Editing a nanobody against a Chloroflexota NIL domain-containing protein

The starting design is a 113-residue nanobody (VHH) that sits against a helix of its target, a NIL domain-containing protein from Chloroflexota. The structures and binding outcomes here are all predictions, with no experimental measurements behind them.

Target sequence, possibly a single domain of the protein: MVTRNLRLNYPPTLAGRPVLQELIRSFELKVNLRQAHITLEEGWLEASVEGDPREIARAIAWLESEGVKVDQLGET

Starting nanobody: QVQLQESGGGLVQPGGSLRLSCAASGTLSDIDVLGWYRQAPGKERELVASIFLDGKTFYAESVEGRFTISRDNVKNTLYLQMNSLKPEDTAMYYCRDVERNSWGQGTQVTVSS

Here is the predicted structure of the unmutated complex.
Amino acid sequence: MVTRNLRLNYPPTLAGRPVLQELIRSFELKVNLRQAHITLEEGWLEASVEGDPREIARAIAWLESEGVKVDQLGET
Amino acid sequence: QVQLQESGGGLVQPGGSLRLSCAASGTLSDIDVLGWYRQAPGKERELVASIFLDGKTFYAESVEGRFTISRDNVKNTLYLQMNSLKPEDTAMYYCRDVERNSWGQGTQVTVSS
């Protein structure tokens, strides 16, 4: 079990989509929302995710396939 | 660290096909999440397709229905079959071990008449 701090950057076309809910439903991760910024022109979330490193990597790949830019904060 | 080496790029006409390969220096079955990414000139690197060890796949909307990702854990190789290629598909293509954030050197795909 590891904890990764992630920033999820949404293009405007995804701003109304419940990405966090889909993430929680689709992957076995504990997700703790830390900050969020949602406007009509942009959206981003900062969250910590805790789980198996392989499950975290699966979630990142899924997010990126949906058009979410994922930045890993303070991790290699 | 696993090393990844892409091959199979080249020049192709619109509507053509290419198959990219990504050879791993280690055992591919030890890598759960693999992906193909691309970077066109002046653009940010974007995900094209990803595949999990259990066979589940995801595709970017721009390539869905035209590209197919696959992995052969016996041959230690990740593949990307690209059909119905368009000029917009011109980019450097990279394979990635998402867990370890390891990238290959890239292979150029150019779609031009």

Numbering runs sequentially along each chain and follows no antibody scheme. The binder's Asp32 and Val33 in CDR1, with Phe52 and Asp54 in CDR2, gather around target Arg58. Further along the helix, target Glu64 meets the binder's framework residues Tyr37 and Leu47, along with Arg96 of CDR3. Binder Val98 and Glu99, also in CDR3, lie over target Ala57. Each candidate is one edit to the working design, meaning the best design so far, and is compared with it.

The first candidate is R96H, which replaces the CDR3 arginine that forms a salt bridge with target Glu64. Predicted affinity is about the same, and Arg96 stays. The histidine makes no lasting contact with the target, which suggests that this bridge adds little net benefit, perhaps because pairing the charges barely repays the cost of taking them out of water.

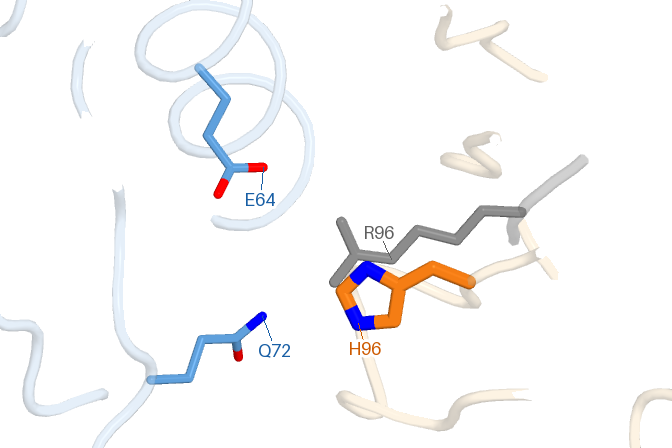
R96H near target Glu64 and Gln72, with the old side chain in gray, the new one in orange and target residues in blue. Only one of the repeated predictions is pictured each time, with dashes for its possible hydrogen bonds; some don't hold up in repeat predictions, and the text doesn't count them.

D32E lengthens the CDR1 aspartate that rests against target Arg54 and pairs with Arg58. This is expected to enhance affinity greatly, and the candidate becomes the working design. Glu32 keeps the salt bridge and now lies against both arginines. Elsewhere, binder Phe52 reaches target Ala61 and binder Asn101 reaches target Gln72, while binder Asp54 loses its bridge to Arg58. The extra methylene probably lets the acid meet Arg58 from a position that suits the rest of the interface.

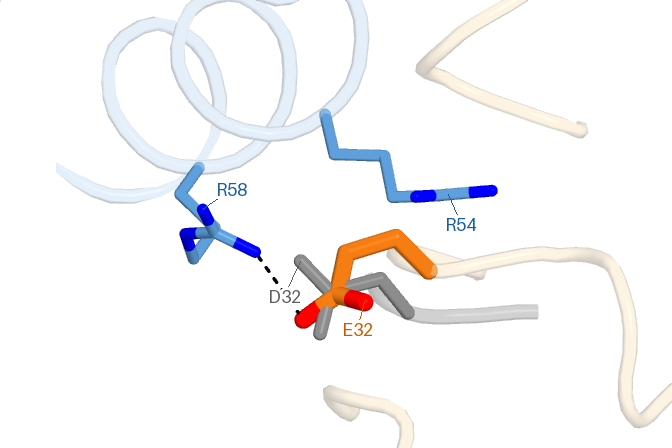
D32E beside target Arg54 and Arg58.

E32K puts lysine in place of that glutamate, which touches target Arg54 and bridges to Arg58. The candidate is expected to be a far weaker binder, so Glu32 is kept. No reliable bound arrangement emerges for it. The likely cause is that a positive side chain both forfeits the salt bridge and repels the arginines.

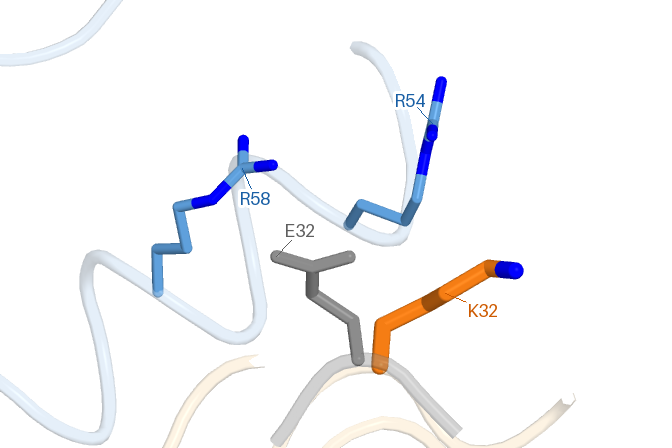
E32K with target Arg54 and Arg58.

In CDR3, N101H replaces an asparagine that leans on Gln72, in a target strand. The modelled interaction gets weaker, and the edit is dropped. Histidine keeps that contact and even adds a hydrogen bond to Gln72, so the contacts do not explain the loss.

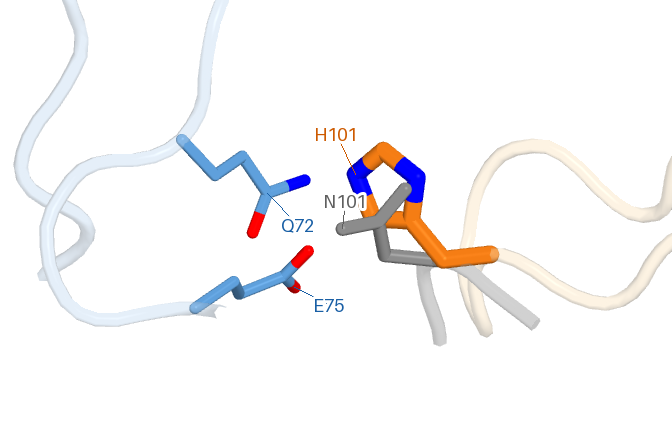
N101H near target Gln72 and Glu75.

E99L removes the charge from a CDR3 position that touches target Pro53, Arg54 and Ala57. Expected affinity hardly moves, and Glu99 remains. Leucine keeps Pro53 and Ala57 and trades Arg54 for Ile56. Binder Val33 gains target Ala61, while binder Val98 leaves Ala57 and forms a backbone hydrogen bond to target Gln72. The added nonpolar contact may simply offset the loss of an acid near an arginine.

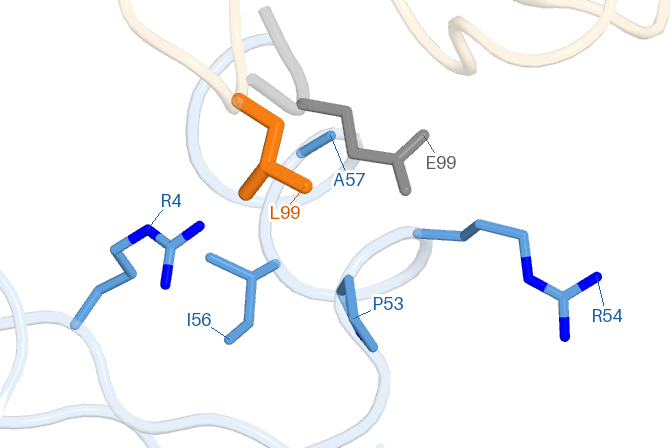
E99L among target Arg4, Pro53, Arg54, Ile56 and Ala57.

Next door, V98F enlarges the valine that sits on target Ala57 and Ile60. The modelled interaction is essentially unchanged, so valine stays. The ring touches target Ala61 instead, as binder Val33 now also does, which looks like an even exchange of one small hydrophobic patch for another.

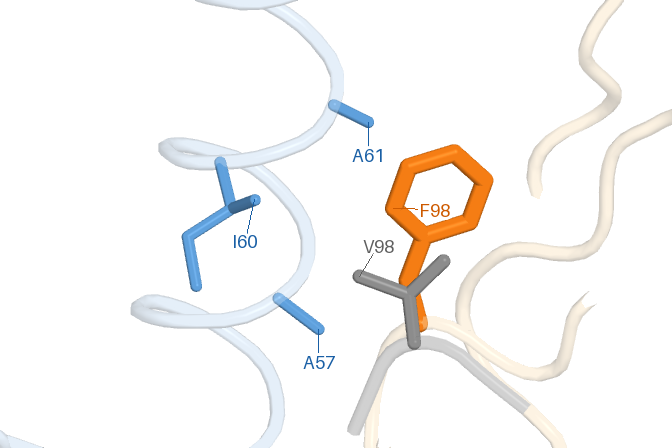
V98F with target Ala57, Ile60 and Ala61.

E99Y puts an aromatic ring in place of the glutamate lying against target Pro53, Arg54 and Ala57. This candidate is expected to be a stronger binder and takes over as the working design. Tyr99 covers Pro53, Ile56 and Ala57 and extends to Arg4 on a target strand, hydrogen bonding to it through both backbone and side chain. Binder Val33 and Val98 change contacts just as they do with leucine. Since leucine brings no net gain, engaging Arg4 is the likeliest source of the benefit.

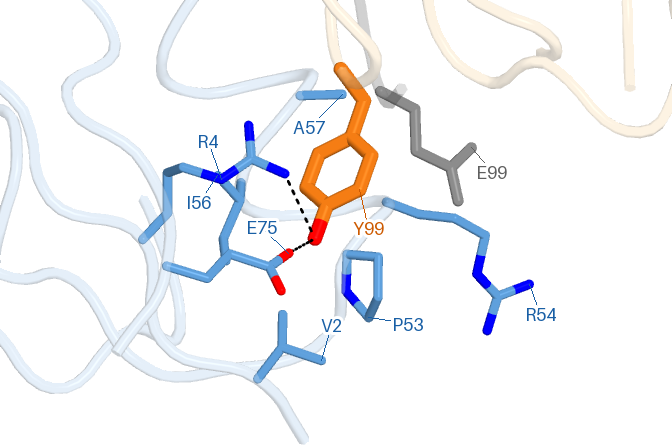
E99Y among target Val2, Arg4, Pro53, Arg54, Ile56, Ala57 and Glu75.

V98F is now tried beside Tyr99, where the valine touches target Ile60 and makes a backbone hydrogen bond to Gln72. Here it is expected to reduce affinity and is not kept. Phe98 contacts Ile60 and Ala61, but binder Tyr99 loses its backbone bond to target Arg4, binder Glu44 its salt bridge to target Lys69, and binder Phe58 its contact with target Trp62. The bulky ring may displace the loop, at a cost that new contacts with target Arg54 and Lys69 do not repay.

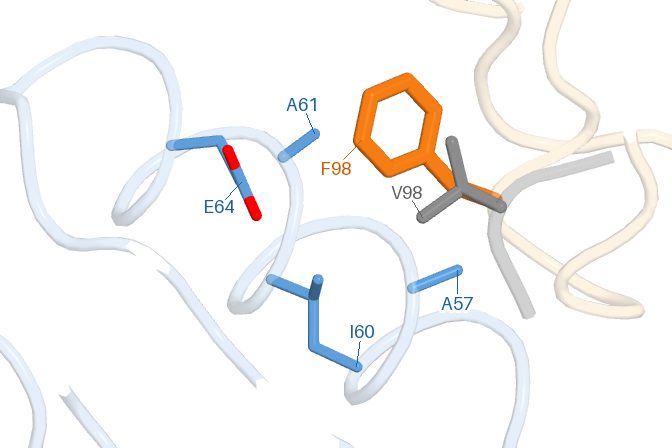
V98F beside target Ala57, Ile60, Ala61 and Glu64.

In CDR2, F58Y adds a hydroxyl to the ring that lies against target Trp62 and Ser65. Predicted binding stays level, and Phe58 is retained. Tyrosine keeps both neighbours and also meets Ala61, so there seems to be room for the hydroxyl but little for it to do.

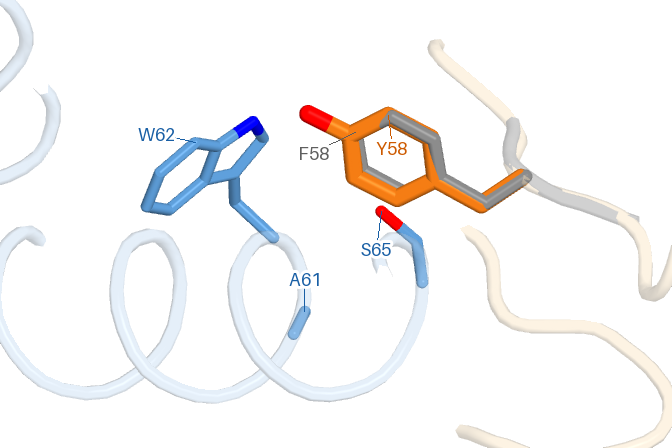
F58Y with target Ala61, Trp62 and Ser65.

N101S shortens the CDR3 asparagine resting on target Gln72. The modelled interaction gets weaker, so the edit is set aside. Serine still touches Gln72, while binder Val98 gains target Ala61 and binder Phe58 loses target Trp62. A smaller side chain may cover the strand less well, though the contacts give no clear cause.

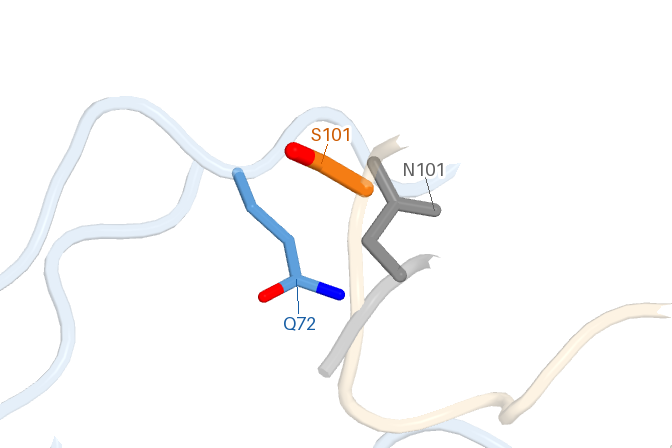
N101S next to target Gln72.

V98E places an acid where valine touches target Ile60 and bonds through its backbone to Gln72. It is expected to reduce affinity sharply, and Val98 stays. The complex cannot be modelled with confidence. Both valine and phenylalanine face nonpolar target side chains here, so a carboxylate would probably shed its water without finding a compensating partner.

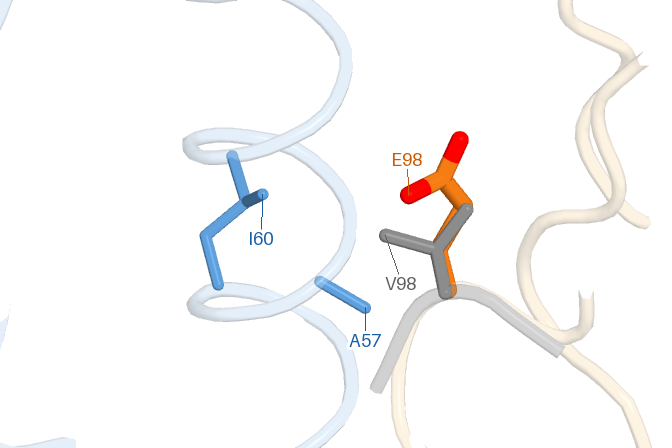
V98E with target Ala57 and Ile60.

N101V swaps the asparagine against target Gln72 for a small, branched hydrophobic residue. The result is expected to be a weaker binder and is not carried forward. Valine touches Gln72 and Glu75, with the same shifts elsewhere as serine. Its neighbours are both polar, which suggests that it is too short to reach a surface that would reward its hydrophobicity.

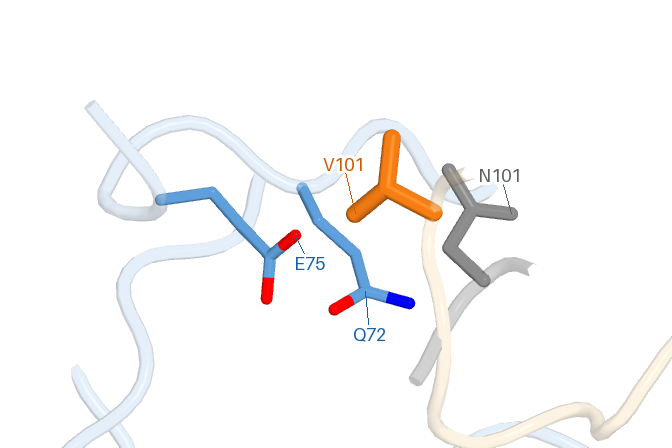
N101V beside target Gln72 and Glu75.

Y99I replaces the tyrosine that hydrogen bonds to target Arg4 and spans Pro53, Ile56 and Ala57. The modelled interaction gets much weaker, so Tyr99 is kept. Isoleucine preserves the backbone bond and the contacts with Pro53 and Ala57, but its side chain engages neither Arg4 nor Ile56, and binder Val33 loses target Ala61. The backbone bond alone appears insufficient without the tyrosine's long ring and hydroxyl.

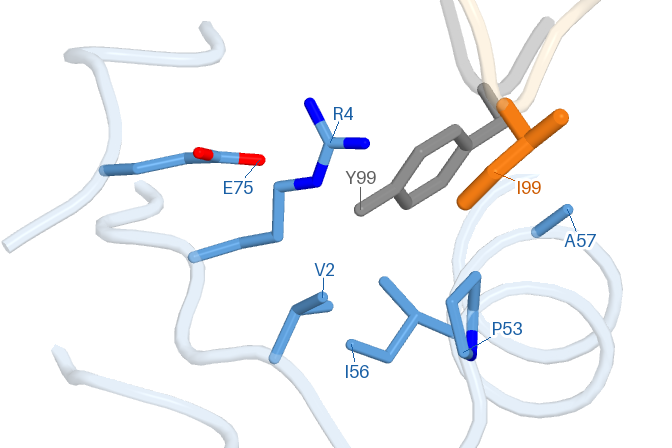
Y99I among target Val2, Arg4, Pro53, Ile56, Ala57 and Glu75.

F52S exchanges the CDR2 ring lying on target Arg58 and Ala61 for a small polar group. This is expected to reduce affinity, and Phe52 remains. Serine has no persistent contact with the target, although binder Glu32 picks up target Ala57. The loss probably reflects the missing flat surface against the arginine.

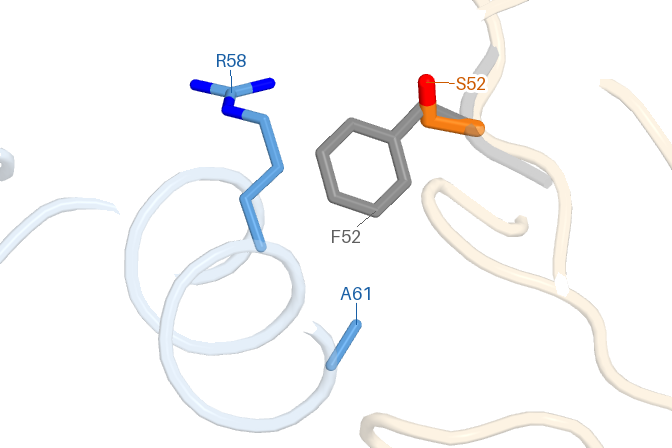
F52S near target Arg58 and Ala61.

F52Y instead adds a hydroxyl to that same ring over target Arg58 and Ala61. Predicted affinity is much the same, leaving the working design as it is. Tyr52 stays against Arg58 and hydrogen bonds to its backbone but gives up Ala61, and binder Glu32 again gains Ala57. Taken with the serine result, this points to the ring as the useful feature.

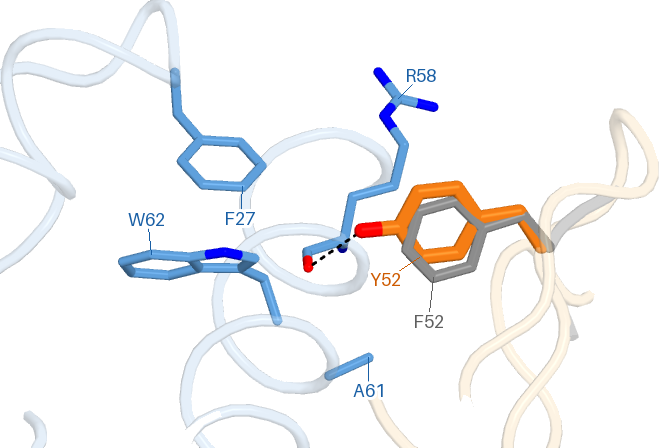
F52Y with target Phe27, Arg58, Ala61 and Trp62.

Y99P puts proline in CDR3 where tyrosine bonds to target Arg4 and covers Pro53, Ile56 and Ala57. The candidate is expected to be a much weaker binder and is discarded. It has no dependable modelled placement on the target. Proline lacks the aromatic ring and the backbone NH and also restricts the loop's shape, any of which could contribute.

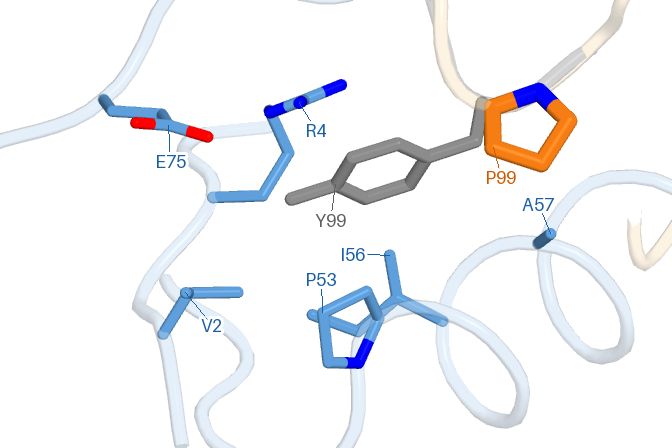
Y99P laid onto the earlier design's pose, with target Val2, Arg4, Pro53, Ile56, Ala57 and Glu75.

N101F replaces the asparagine touching target Gln72 with a large nonpolar ring. The modelled interaction gets stronger, and this becomes the working design. Phe101 reaches Arg4, Leu6, Val70, Asp71 and Gln72 on the target's strands and Ile60 on its helix. Binder Arg45 gains a backbone hydrogen bond to target Lys69, binder Val98 trades its bond to Gln72 for contact with Ala61, and binder Phe58 leaves Trp62. The ring seems to fill a largely hydrophobic groove between helix and sheet that histidine, serine and valine do not engage.

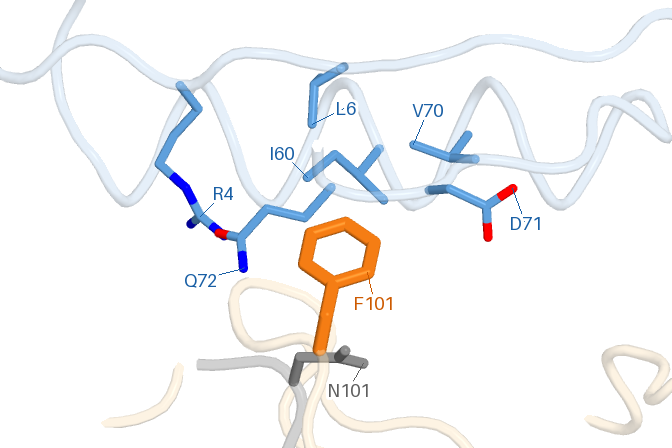
N101F among target Arg4, Leu6, Ile60, Val70, Asp71 and Gln72.

With Phe101 in place, V98F replaces a valine that now rests on target Ile60 and Ala61. No real change in affinity is expected, and valine is kept. Phe98 holds both contacts and adds Glu64, and binder Leu47 gains target Ser65, but binder Tyr99 loses target Ala57. The extra bulk appears to gain about as much as it disturbs.

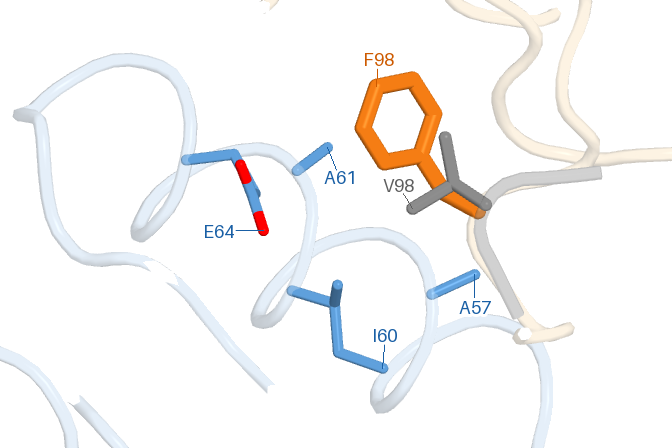
V98F near target Ala57, Ile60, Ala61 and Glu64.

F58Y is also tried on this background, where the binder's phenylalanine touches only target Ser65. The modelled interaction holds steady, so Phe58 stays. Tyrosine adds Ala61 and Trp62, and the lack of benefit again suggests that extra contact at this spot is worth little.

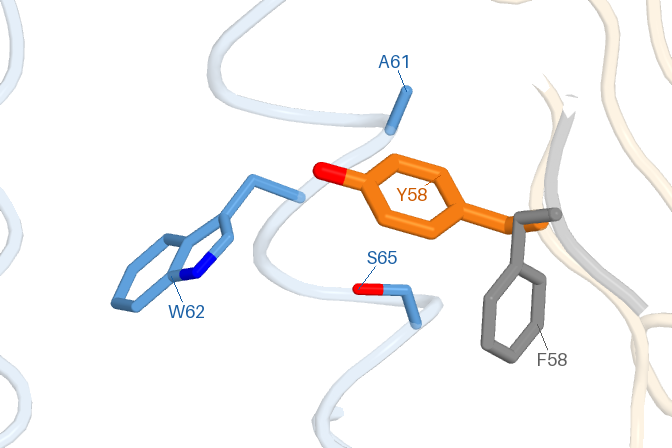
F58Y beside target Ala61, Trp62 and Ser65.

The best design overall carries D32E, E99Y and N101F. It is expected to be a far stronger binder than the starting nanobody, although its interface is predicted with only moderate confidence.

Final sequence: QVQLQESGGGLVQPGGSLRLSCAASGTLSDIEVLGWYRQAPGKERELVASIFLDGKTFYAESVEGRFTISRDNVKNTLYLQMNSLKPEDTAMYYCRDVYRFSWGQGTQVTVSS

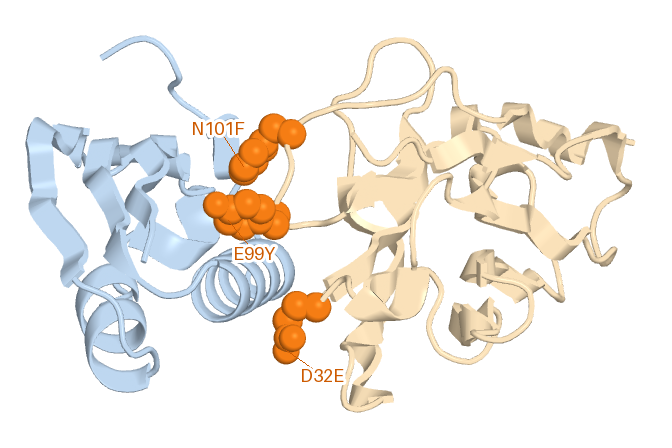
The whole final complex, with the target in pale blue, the binder in pale orange and the side chains that differ from the start as orange spheres.

For this target, the predictions favor a binder that holds the helix and extends CDR3 onto the neighbouring strands. At target Arg54 and Arg58, they favor an acid at binder position 32, with glutamate well ahead of aspartate, supported by phenylalanine or tyrosine at 52. Binder position 99 does best with tyrosine, which links the helix to target Arg4. Position 101 does best with phenylalanine, which reaches target Leu6, Ile60 and Val70. Valine is enough at binder position 98, where phenylalanine is neutral or harmful depending on its neighbours.

Around target Glu64 and Ser65, binder Tyr37 and Leu47 contribute contacts but are untested, while histidine at 96 and tyrosine at 58 make little predicted difference. The predictions argue most strongly against a positive charge at binder position 32, an acid at 98, and isoleucine or proline in place of Tyr99. They also disfavor serine at 52 and small or polar side chains at 101, even one that adds a hydrogen bond.